The starting design is an 87-residue minibinder that lays two helices against an alcohol dehydrogenase from Acidobacteriota. All structures and changes in binding described here are computed, not measured.

Target: MNRSAWVIREHGVIGSPRLESLPLGSLPNGFVRITLKSLSLNHLDLWTTLGLPGIQLPLPVILGSDGSGVIEEICSSESLPFGLTVGSSVMIAPGLSCGSCFDCQSGNDMLCKSYKVMGHLTNGTASTILDVPIHNLLPIPSGWTFEEAAAFPLVFLTAWEMLVEKARLGFGETVLIWGGGSGIGTAAIQLTRMLGAKSIVVVGDDQKAVKCWDLGATHVLNRNRENIAERIKELTHKKGVDVVFEHTGPATWTTSMMACRRGGRIVTCGSTTGTDVALNLRSLFARQIVIQGSYMGKRSNFFKLLACLESGISNPPFRPIIDKVFDFKDYPAAQLYLESGQHFGKVICRVTNSSVIN

Starting design: SDEEENAADAAELREIALQVAALIQRQRAKLAAAEAQGPSKENRIRIGWLRWQIRGSLARFNEVLDLLRGLGVSSEEIREFKKLVGL

Co-folded model of the target and the binder:
């Protein structure tokens, strides 16, 4: 059978992926076939399009890490998780792992040596039909749309790993969140609120500031109107924050180090302004700061995220924030929009009948 | 005192400014070497990434200079730091 997919055959500029009709072979054992309803964009889509020095991707590759859809066909000797069947609505966990190595069996699948994120090291979700391992299927929470379901997996898993697993953010602690209007920033604000912690959130404009307060931010600062380091000293009575939620890198690194309290921790999952920082070791060891890297998260933590929604511990419930929905055929425009940084939350492509090549 | 805290912060930020300037200088040397190697798909990607890295490091350098200005460091001293990276 054939499917419509957004493909790169070589690296190029943002917006350069092409919509192609591609064959889809027999469904492998341990897999389901999904009719896609929505996908969400991540900055990884932009990096994959542009290319990463020293990294050879398996081109041609279908883009996209997050998606949601309907199970059309099952080929598995095992029962599906969550009681899922043909016709079930699902969202897709983006991380693929071997399932058999020490890290996988220890519950740390994101450390698997064969770990691949969909739409980067293997074919992704930007396809009208795709095959997904049964263990990467998640049920859609009650009342969520396919758009919200597509917006959820990557950023909430990553934020959970950073706040809960790495930082061990405690009740009453304070976290500095850079880029509060980003997909991961909006997830971090809501999870911080759920954990009974306080957030100091940084944004670039007043409209985003209002939206961050509505999500439960304790304090919101506009970096274009305020001295962030001075405001953090004031808000923390010169103590500093317990945790810094980093995904920016060089442009914010000095402020992150200065804002972090003695004995605090900085967790980083990204580097949107560059990957190199000069680290002052005296600042690090004299203040006894912990710096931790974080990449994706344990797939099993989706069960904890879903349980939080079911139990009602998050009140109001955390929810993916949808900024703009493009038609699937307009995926290149969606990439350009994501690159512009004008969004609040997640950028979505929705599959419609007009999205299919014939 | 606030004066003592500001002086300590300024001393740390001056040290960081020198470290960031040294990083920028190293990044620019790598860029120049890559530009001298001639065209290829791999080299085009490397050059793009090095330029992106340098922009990020310059953003940090300017952040550090702004923090120093906020602590009362003179315009003359700020101009001397800018010279380290050709600003």
């Amino acid at each position: 059978m054939n499917r419509s997919a957004w493909v790169i055959r070589e690296h190029g500029v943002i917006g350069s992926p092409r919509l192609e009709s591609l064959p889809l072979g027999s469904l492998p054992n341990g897999f389901v076939r999904i009719t896609l309803k929505s996908l969400s964009l991540n900055h990884l889509d932009l990096w994959t399009t542009l290319g990463l020095p020293g990294i050879q991707l398996p081109l041609p590759v279908i883009l996209g890490s997050d998606g949601s859809g309907v199970i059309e066909e099952i080929c598995s000797s095992e029962s599906l998780p969550f009681g899922l069947t043909v016709g079930s609505s699902v969202m897709i966990a983006p991380g693929l792992s071997c399932g058999s190595c020490f890290d996988c069996q220890s519950g740390n699948d994101m450390l698997c040596k064969s770990y691949k994120v969909m739409g980067h090291l293997t074919n992704g979700t930007a396809s009208t039909i795709l095959d997904v391992p049964i263990h990467n299927l998640l049920p859609i929470p009650s009342g969520w749309t396919f758009e919200e379901a597509a917006a959820f997996p990557l950023v909430f898993l990553t934020a959970w790993e950073m706040l809960v697993e790495k930082a061990r953010l405690g009740f009453g602690e304070t976290v500095l969140i850079w880029g509060g209007g980003s997909g991961i920033g909006t997830a971090a604000i809501q999870l911080t609120r759920m954990l009974g912690a306080k957030s100091i959130v940084v944004v670039g404009d007043d409209q985003k500031a209002v939206k961050c307060w509505d999500l439960g931010a304790t304090h919101v600062l506009n970096r274009n109107r305020e001295n962030i380091a001075e405001r953090i000293k004031e808000l923390t009575h010169k103590k500093g924050v317990d945790v810094v939620f980093e995904h920016t890198g060089p442009a914010t690194w000095t402020t992150s180090m200065m804002a972090c309290r003695r004995g605090g921790r900085i967790v980083t999952c990204g580097s949107t302004t560059g990957t190199d920082v000069a680290l002052n070791l005296r600042s690090l060891f004299a203040r006894q700061i912990v710096i931790q890297g974080s990449y994706m998260g344990k797939r099993s933590n989706f069960f904890k995220l879903l349980a939080c929604l079911e139990s009602g511990i998050s009140n109001p419930p955390f929810r993916p924030i949808i900024d703009k929905v493009f038609d699937f055929k307009d995926y290149p425009a969606a990439q350009l929009y994501l690159e512009s940084g004008q969004h609040f939350g997640k950028v979505i492509c929705r599959v419609t009948n007009s999205s299919v090549i014939n | 005192s606030d004066e003592e805290e500001n002086a300590a912060d300024a001393a740390e930020l001056r040290e960081i400014a020198l470290q960031v300037a040294a990083l920028i200088q190293r990044q620019r040397a790598k860029l120049a070497a890559a530009e001298a190697q001639g065209p290829s798909k791999e080299n085009r990607i490397r050059i793009g990434w090095l330029r992106w890295q340098i922009r990020g490091s310059l953003a940090r350098f300017n952040e550090v200079l702004d923090l120093l200005r906020g602590l009362g460091v003179s315009s003359e001293e700020i101009r001397e730091f800018k010279k380290l990276v050709g600003l």

On binder helix 1, acidic residues pair with target K233, K238 and R282, while L13 rests against target M258. Helix 2 mostly follows target loops: I45 and W49 meet target P53, W52 lies along target T272 to T275, and R60 and E63 hydrogen-bond to target T254 and T255, respectively. Each mutant carries substitutions in the binder and is compared with the reference, the best design so far.

Is L67N a gain, a loss or neutral for predicted binding?

Prediction: A large loss. L67, on helix 2, only grazes target A229, T254, T255 and M258, yet with asparagine the binder cannot be placed reliably. Even this light contact may need a nonpolar side chain.

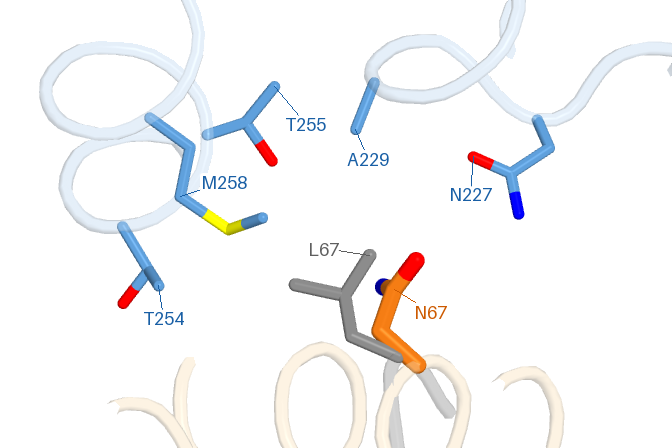
L67N overlaid on the reference pose near target T254, T255 and M258, with the old side chain gray, the new one orange and target residues blue. Each close-up shows one of several predicted models, with close polar atoms joined by dashes; only those that persist from model to model count as bonds in the text.

Is I45V/E63Q expected to bind worse than the reference?

Prediction: Yes, far worse. In the reference, I45 touches target H11, G51 and P53, and E63 hydrogen-bonds to the side chain and backbone of target T255. The mutant has no dependable pose. Shorter reach, lost charge or both could be responsible.

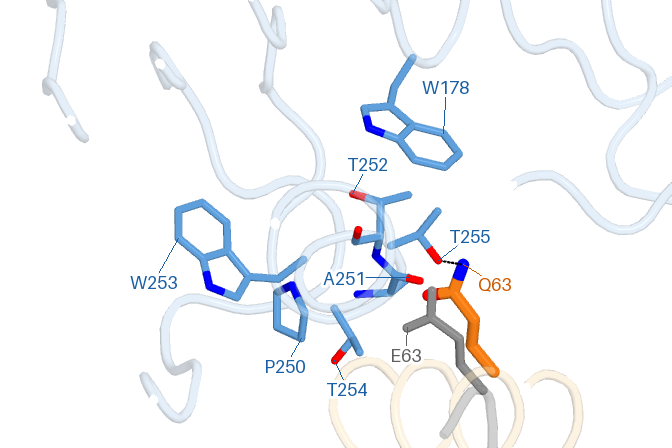
E63Q beside target P250 to T255.

Does K41P/W52F make the modelled binder stick better?

Prediction: Yes, it improves binding and becomes the reference. Proline gives up the salt bridge from K41 to target E10. F52 keeps tryptophan's contacts with target W47 and T272 to G274, while binder W49 takes over target T275. Binder Q53 loses a hydrogen bond to the target D276 backbone. The smaller ring may suit this loop, but neither substitution is tested alone.

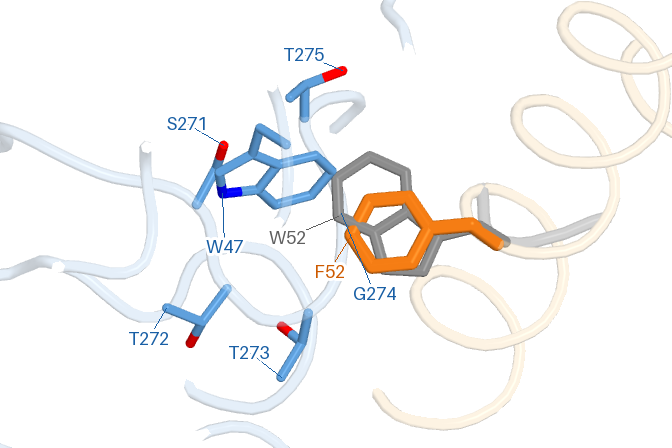
W52F beside target W47 and S271 to T275.

How does Q27E/F52Y compare with the reference?

Prediction: It probably underperforms. Q27, on helix 1, hydrogen-bonds to target D276, whereas glutamate brings two negative charges together. Y52 gains hydrogen bonds to the backbone of target S271, T272 and G274 but loses contact with target W47. Repulsion is a plausible cause, though the tyrosine may contribute.

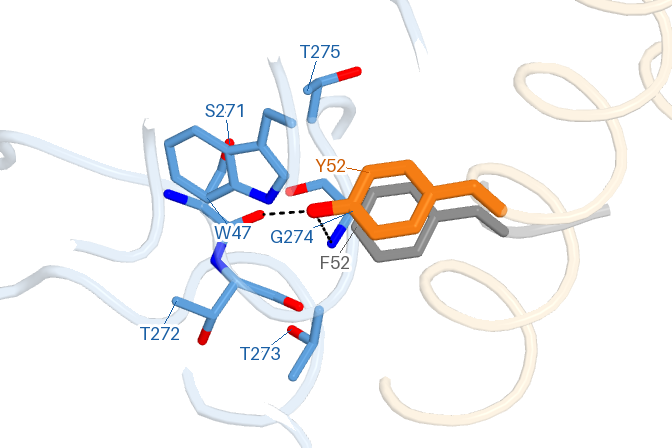
F52Y beside target W47 and S271 to T275.

Would you estimate that R60K strengthens, weakens or preserves binding?

Prediction: It weakens it greatly, by this estimate. R60 lies against target P250 and W253 and hydrogen-bonds to target T254 and the A278 backbone. Lysine keeps the charge but yields no reliable pose, suggesting that positive charge alone is not enough here.

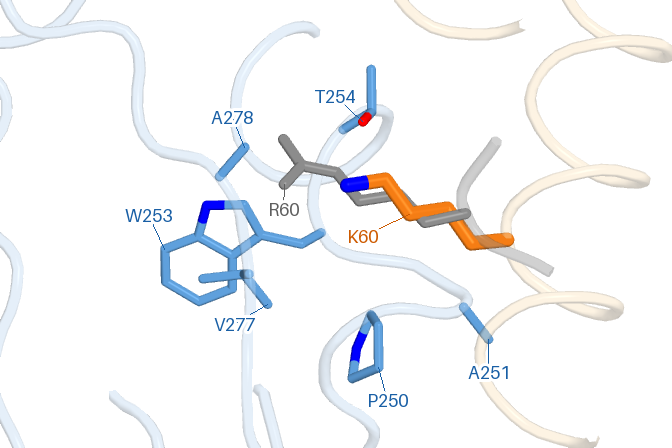
R60K among target P250, W253, T254 and A278.

Should V20L be labelled a predicted gain, a loss or neutral?

Prediction: A large loss. V20, on helix 1, just brushes target A278, and the leucine mutant finds no convincing placement. There may be no room for a longer side chain, although so slight a contact does not explain the result.

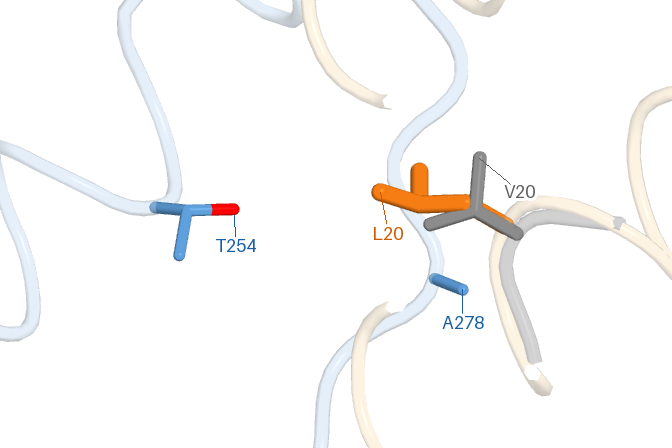
V20L overlaid on the reference pose near target T254 and A278.

Is G48R computed to bind worse than the reference?

Prediction: No, it is better, and it is carried forward. G48, on helix 2, has no lasting contact with the target. Arginine reaches target L50 and hydrogen-bonds to the target G51 backbone. This added hold on the loop apparently outweighs the contact lost between binder R60 and target W253.

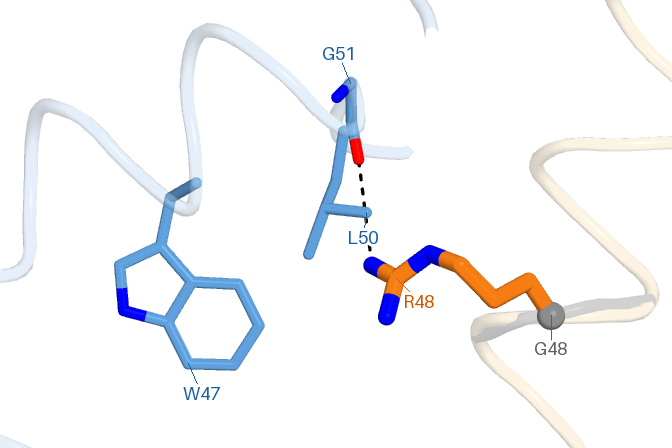
G48R beside target W47, L50 and G51.

Does L13V give the binder a better predicted grip?

Prediction: No, it makes binding worse. Valine still touches target M258, but the salt bridges from binder E12 and E15 to target R287 and R282 disappear, and binder I16 trades target N280 for T254. The shorter side chain may let helix 1 settle differently.

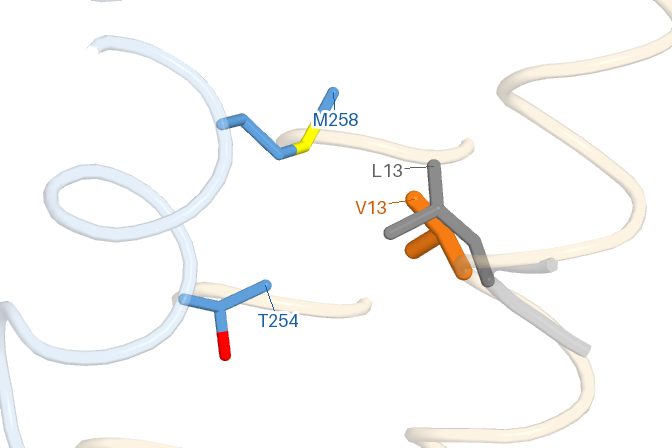
L13V beside target T254 and M258.

How does L13W fare against the reference?

Prediction: It probably underperforms by a wide margin. Leucine fits against target M258, whereas tryptophan leaves the binder without a trustworthy pose. Together with the valine result, this suggests a site suited to leucine's size and shape.

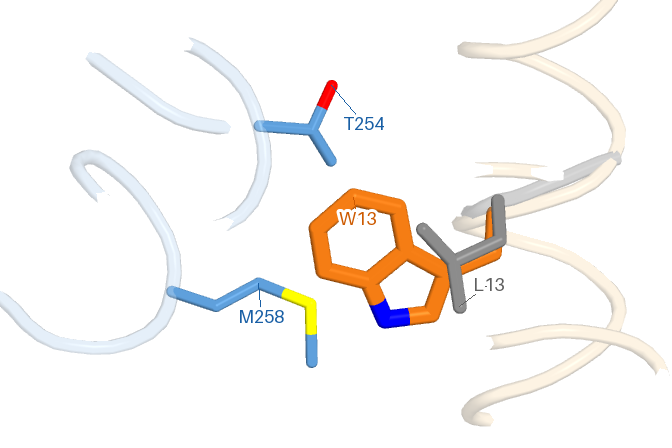
L13W overlaid on the reference pose near target T254 and M258.

Is Q53L expected to strengthen, weaken or preserve binding?

Prediction: It weakens it sharply. Q53, on helix 2, touches target G274 and hydrogen-bonds to the side chain and backbone of target T275. Leucine's side chain cannot form those bonds and only skims the loop. Binder E12 and E15 also lose their salt bridges. This spot seems to need a polar partner.

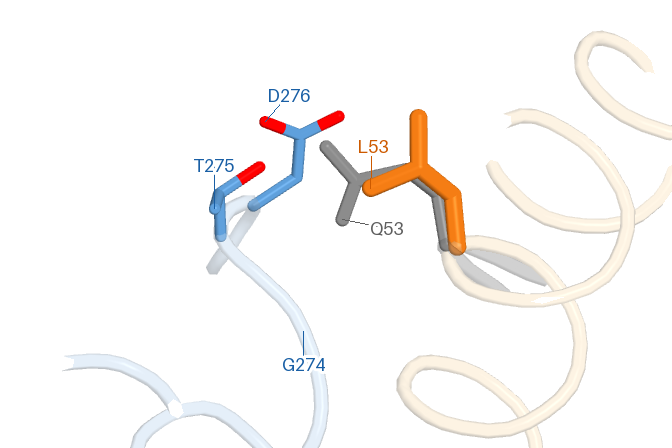
Q53L beside target G274, T275 and D276.

Does L23F count as a gain, a loss or neutral for modelled binding?

Prediction: A large loss. L23, on helix 1, sits against target D276 and V277, and phenylalanine keeps only the first. Target D276 loses its hydrogen bond to binder Q27 and gains one to binder Q53, while binder E12 and I16 each lose a contact. The ring may be nudging the helix out of position.

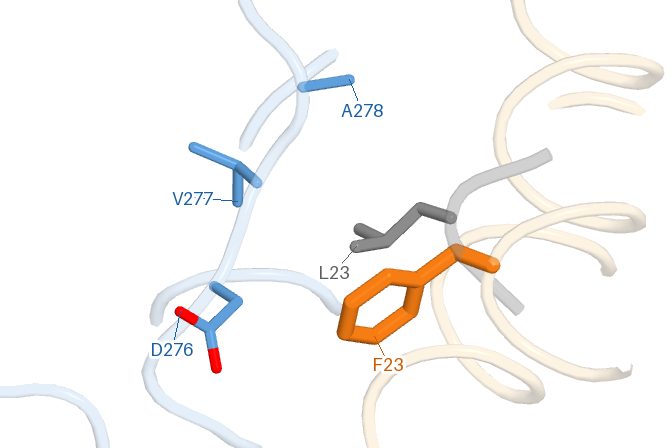
L23F beside target D276, V277 and A278.

Is L13R/Q27L predicted to bind less well than the reference?

Prediction: Yes, it is much worse. Arginine puts a charge where L13 meets the nonpolar target M258, and leucine removes the amide that bonds Q27 to target D276. No credible pose emerges, and the two effects cannot be separated.

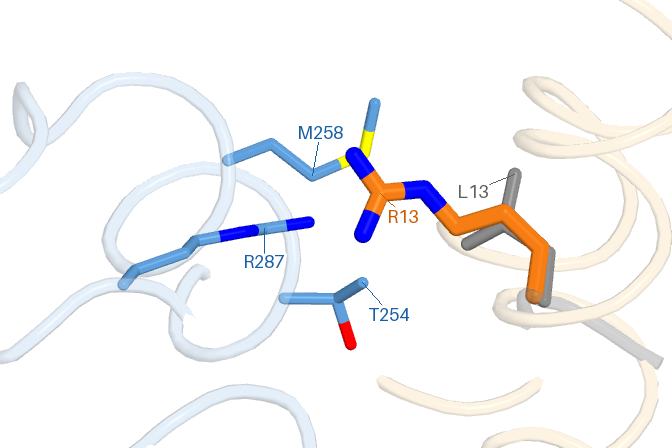
L13R overlaid on the reference pose near target T254, M258 and R287.

Would you expect I16Y to make the binder stick better?

Prediction: No, it makes binding far worse. I16, on helix 1, rests on target N280, while tyrosine meets target A278 instead. Helix 2 picks up contacts, but binder D9 loses target K233, and binder E12 loses target S283 and R287. The bulkier side chain probably disturbs these polar pairings.

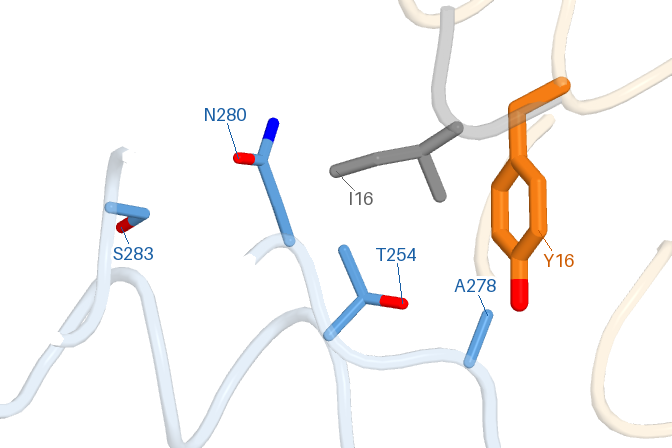
I16Y among target T254, A278, N280 and S283.

How does L23S/R48K perform relative to the reference?

Prediction: It probably underperforms. Serine gives up leucine's packing against target D276 and V277, and binder Q27 loses its hydrogen bond. Lysine loses arginine's hold on target L50 and G51, merely grazing target G12. Either substitution could account for the decline.

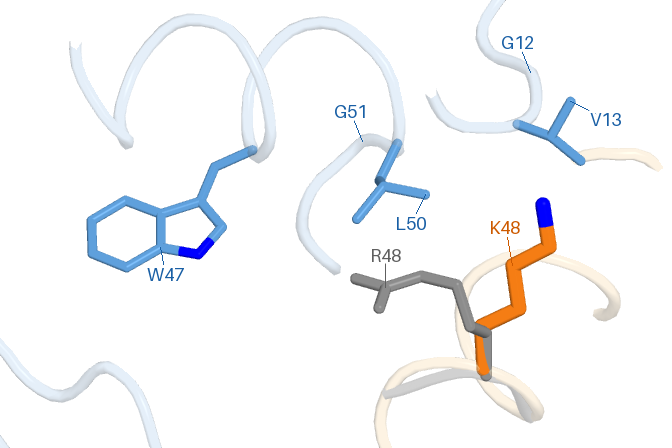
R48K near target G12, W47, L50 and G51.

By your best estimate, does R60Q strengthen, weaken or preserve binding?

Prediction: It strengthens it, and the mutant becomes the reference. Glutamine keeps arginine's contact with target P250 and its hydrogen bonds to target T254 and the A278 backbone, and adds packing against target V277. The gain comes although binder D9 and E12 lose salt bridges and Q53 loses its bond to the target backbone. Arginine and glutamine both end in flat groups that can hydrogen-bond through separate atoms, which may be what lysine lacks.

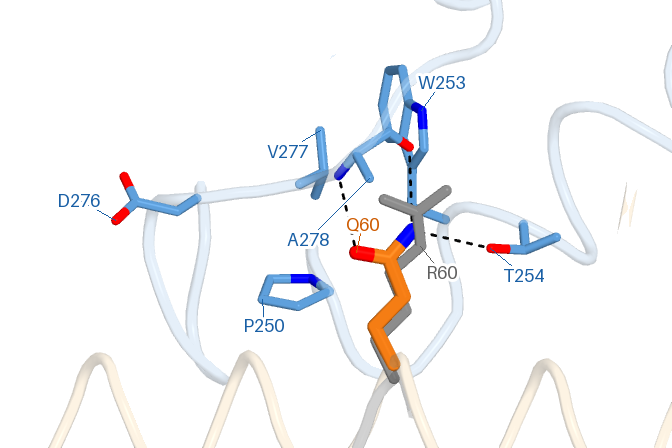
R60Q among target P250, T254, V277 and A278.

The best design overall is K41P/G48R/W52F/R60Q, predicted to bind far better than the start, with a confidently modelled interface.

Final design: SDEEENAADAAELREIALQVAALIQRQRAKLAAAEAQGPSPENRIRIRWLRFQIRGSLAQFNEVLDLLRGLGVSSEEIREFKKLVGL

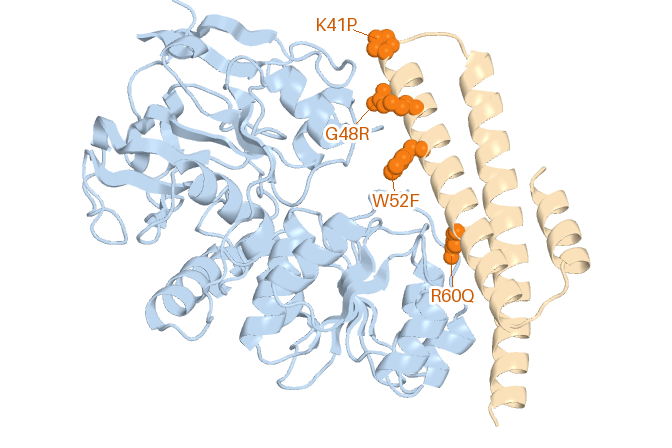
The final complex, with the target pale blue, the binder pale orange and the substituted side chains as orange spheres.

Against this target, the predictions favor a helix 2 that combines packing with hydrogen bonds to exposed backbone. That means arginine at binder position 48 reaching target L50, I45 and W49 against target P53, and an aromatic ring at 52 against target W47, with phenylalanine favored in the company of P41. Polar side chains carry the neighboring stretch: binder Q53 for target T275, Q60 for target T254 and A278, and E63 for target T254 and T255, followed by the nonpolar binder L67.

On helix 1, they favor medium-sized aliphatic side chains at L13, I16, V20 and L23, an amide at 27 facing target D276, and acidic residues facing target K238 and R282. They argue against extra bulk at those four aliphatic positions, valine at 13, leucine at 53, lysine at 60, asparagine at 67 and, less certainly, a negative charge beside target D276.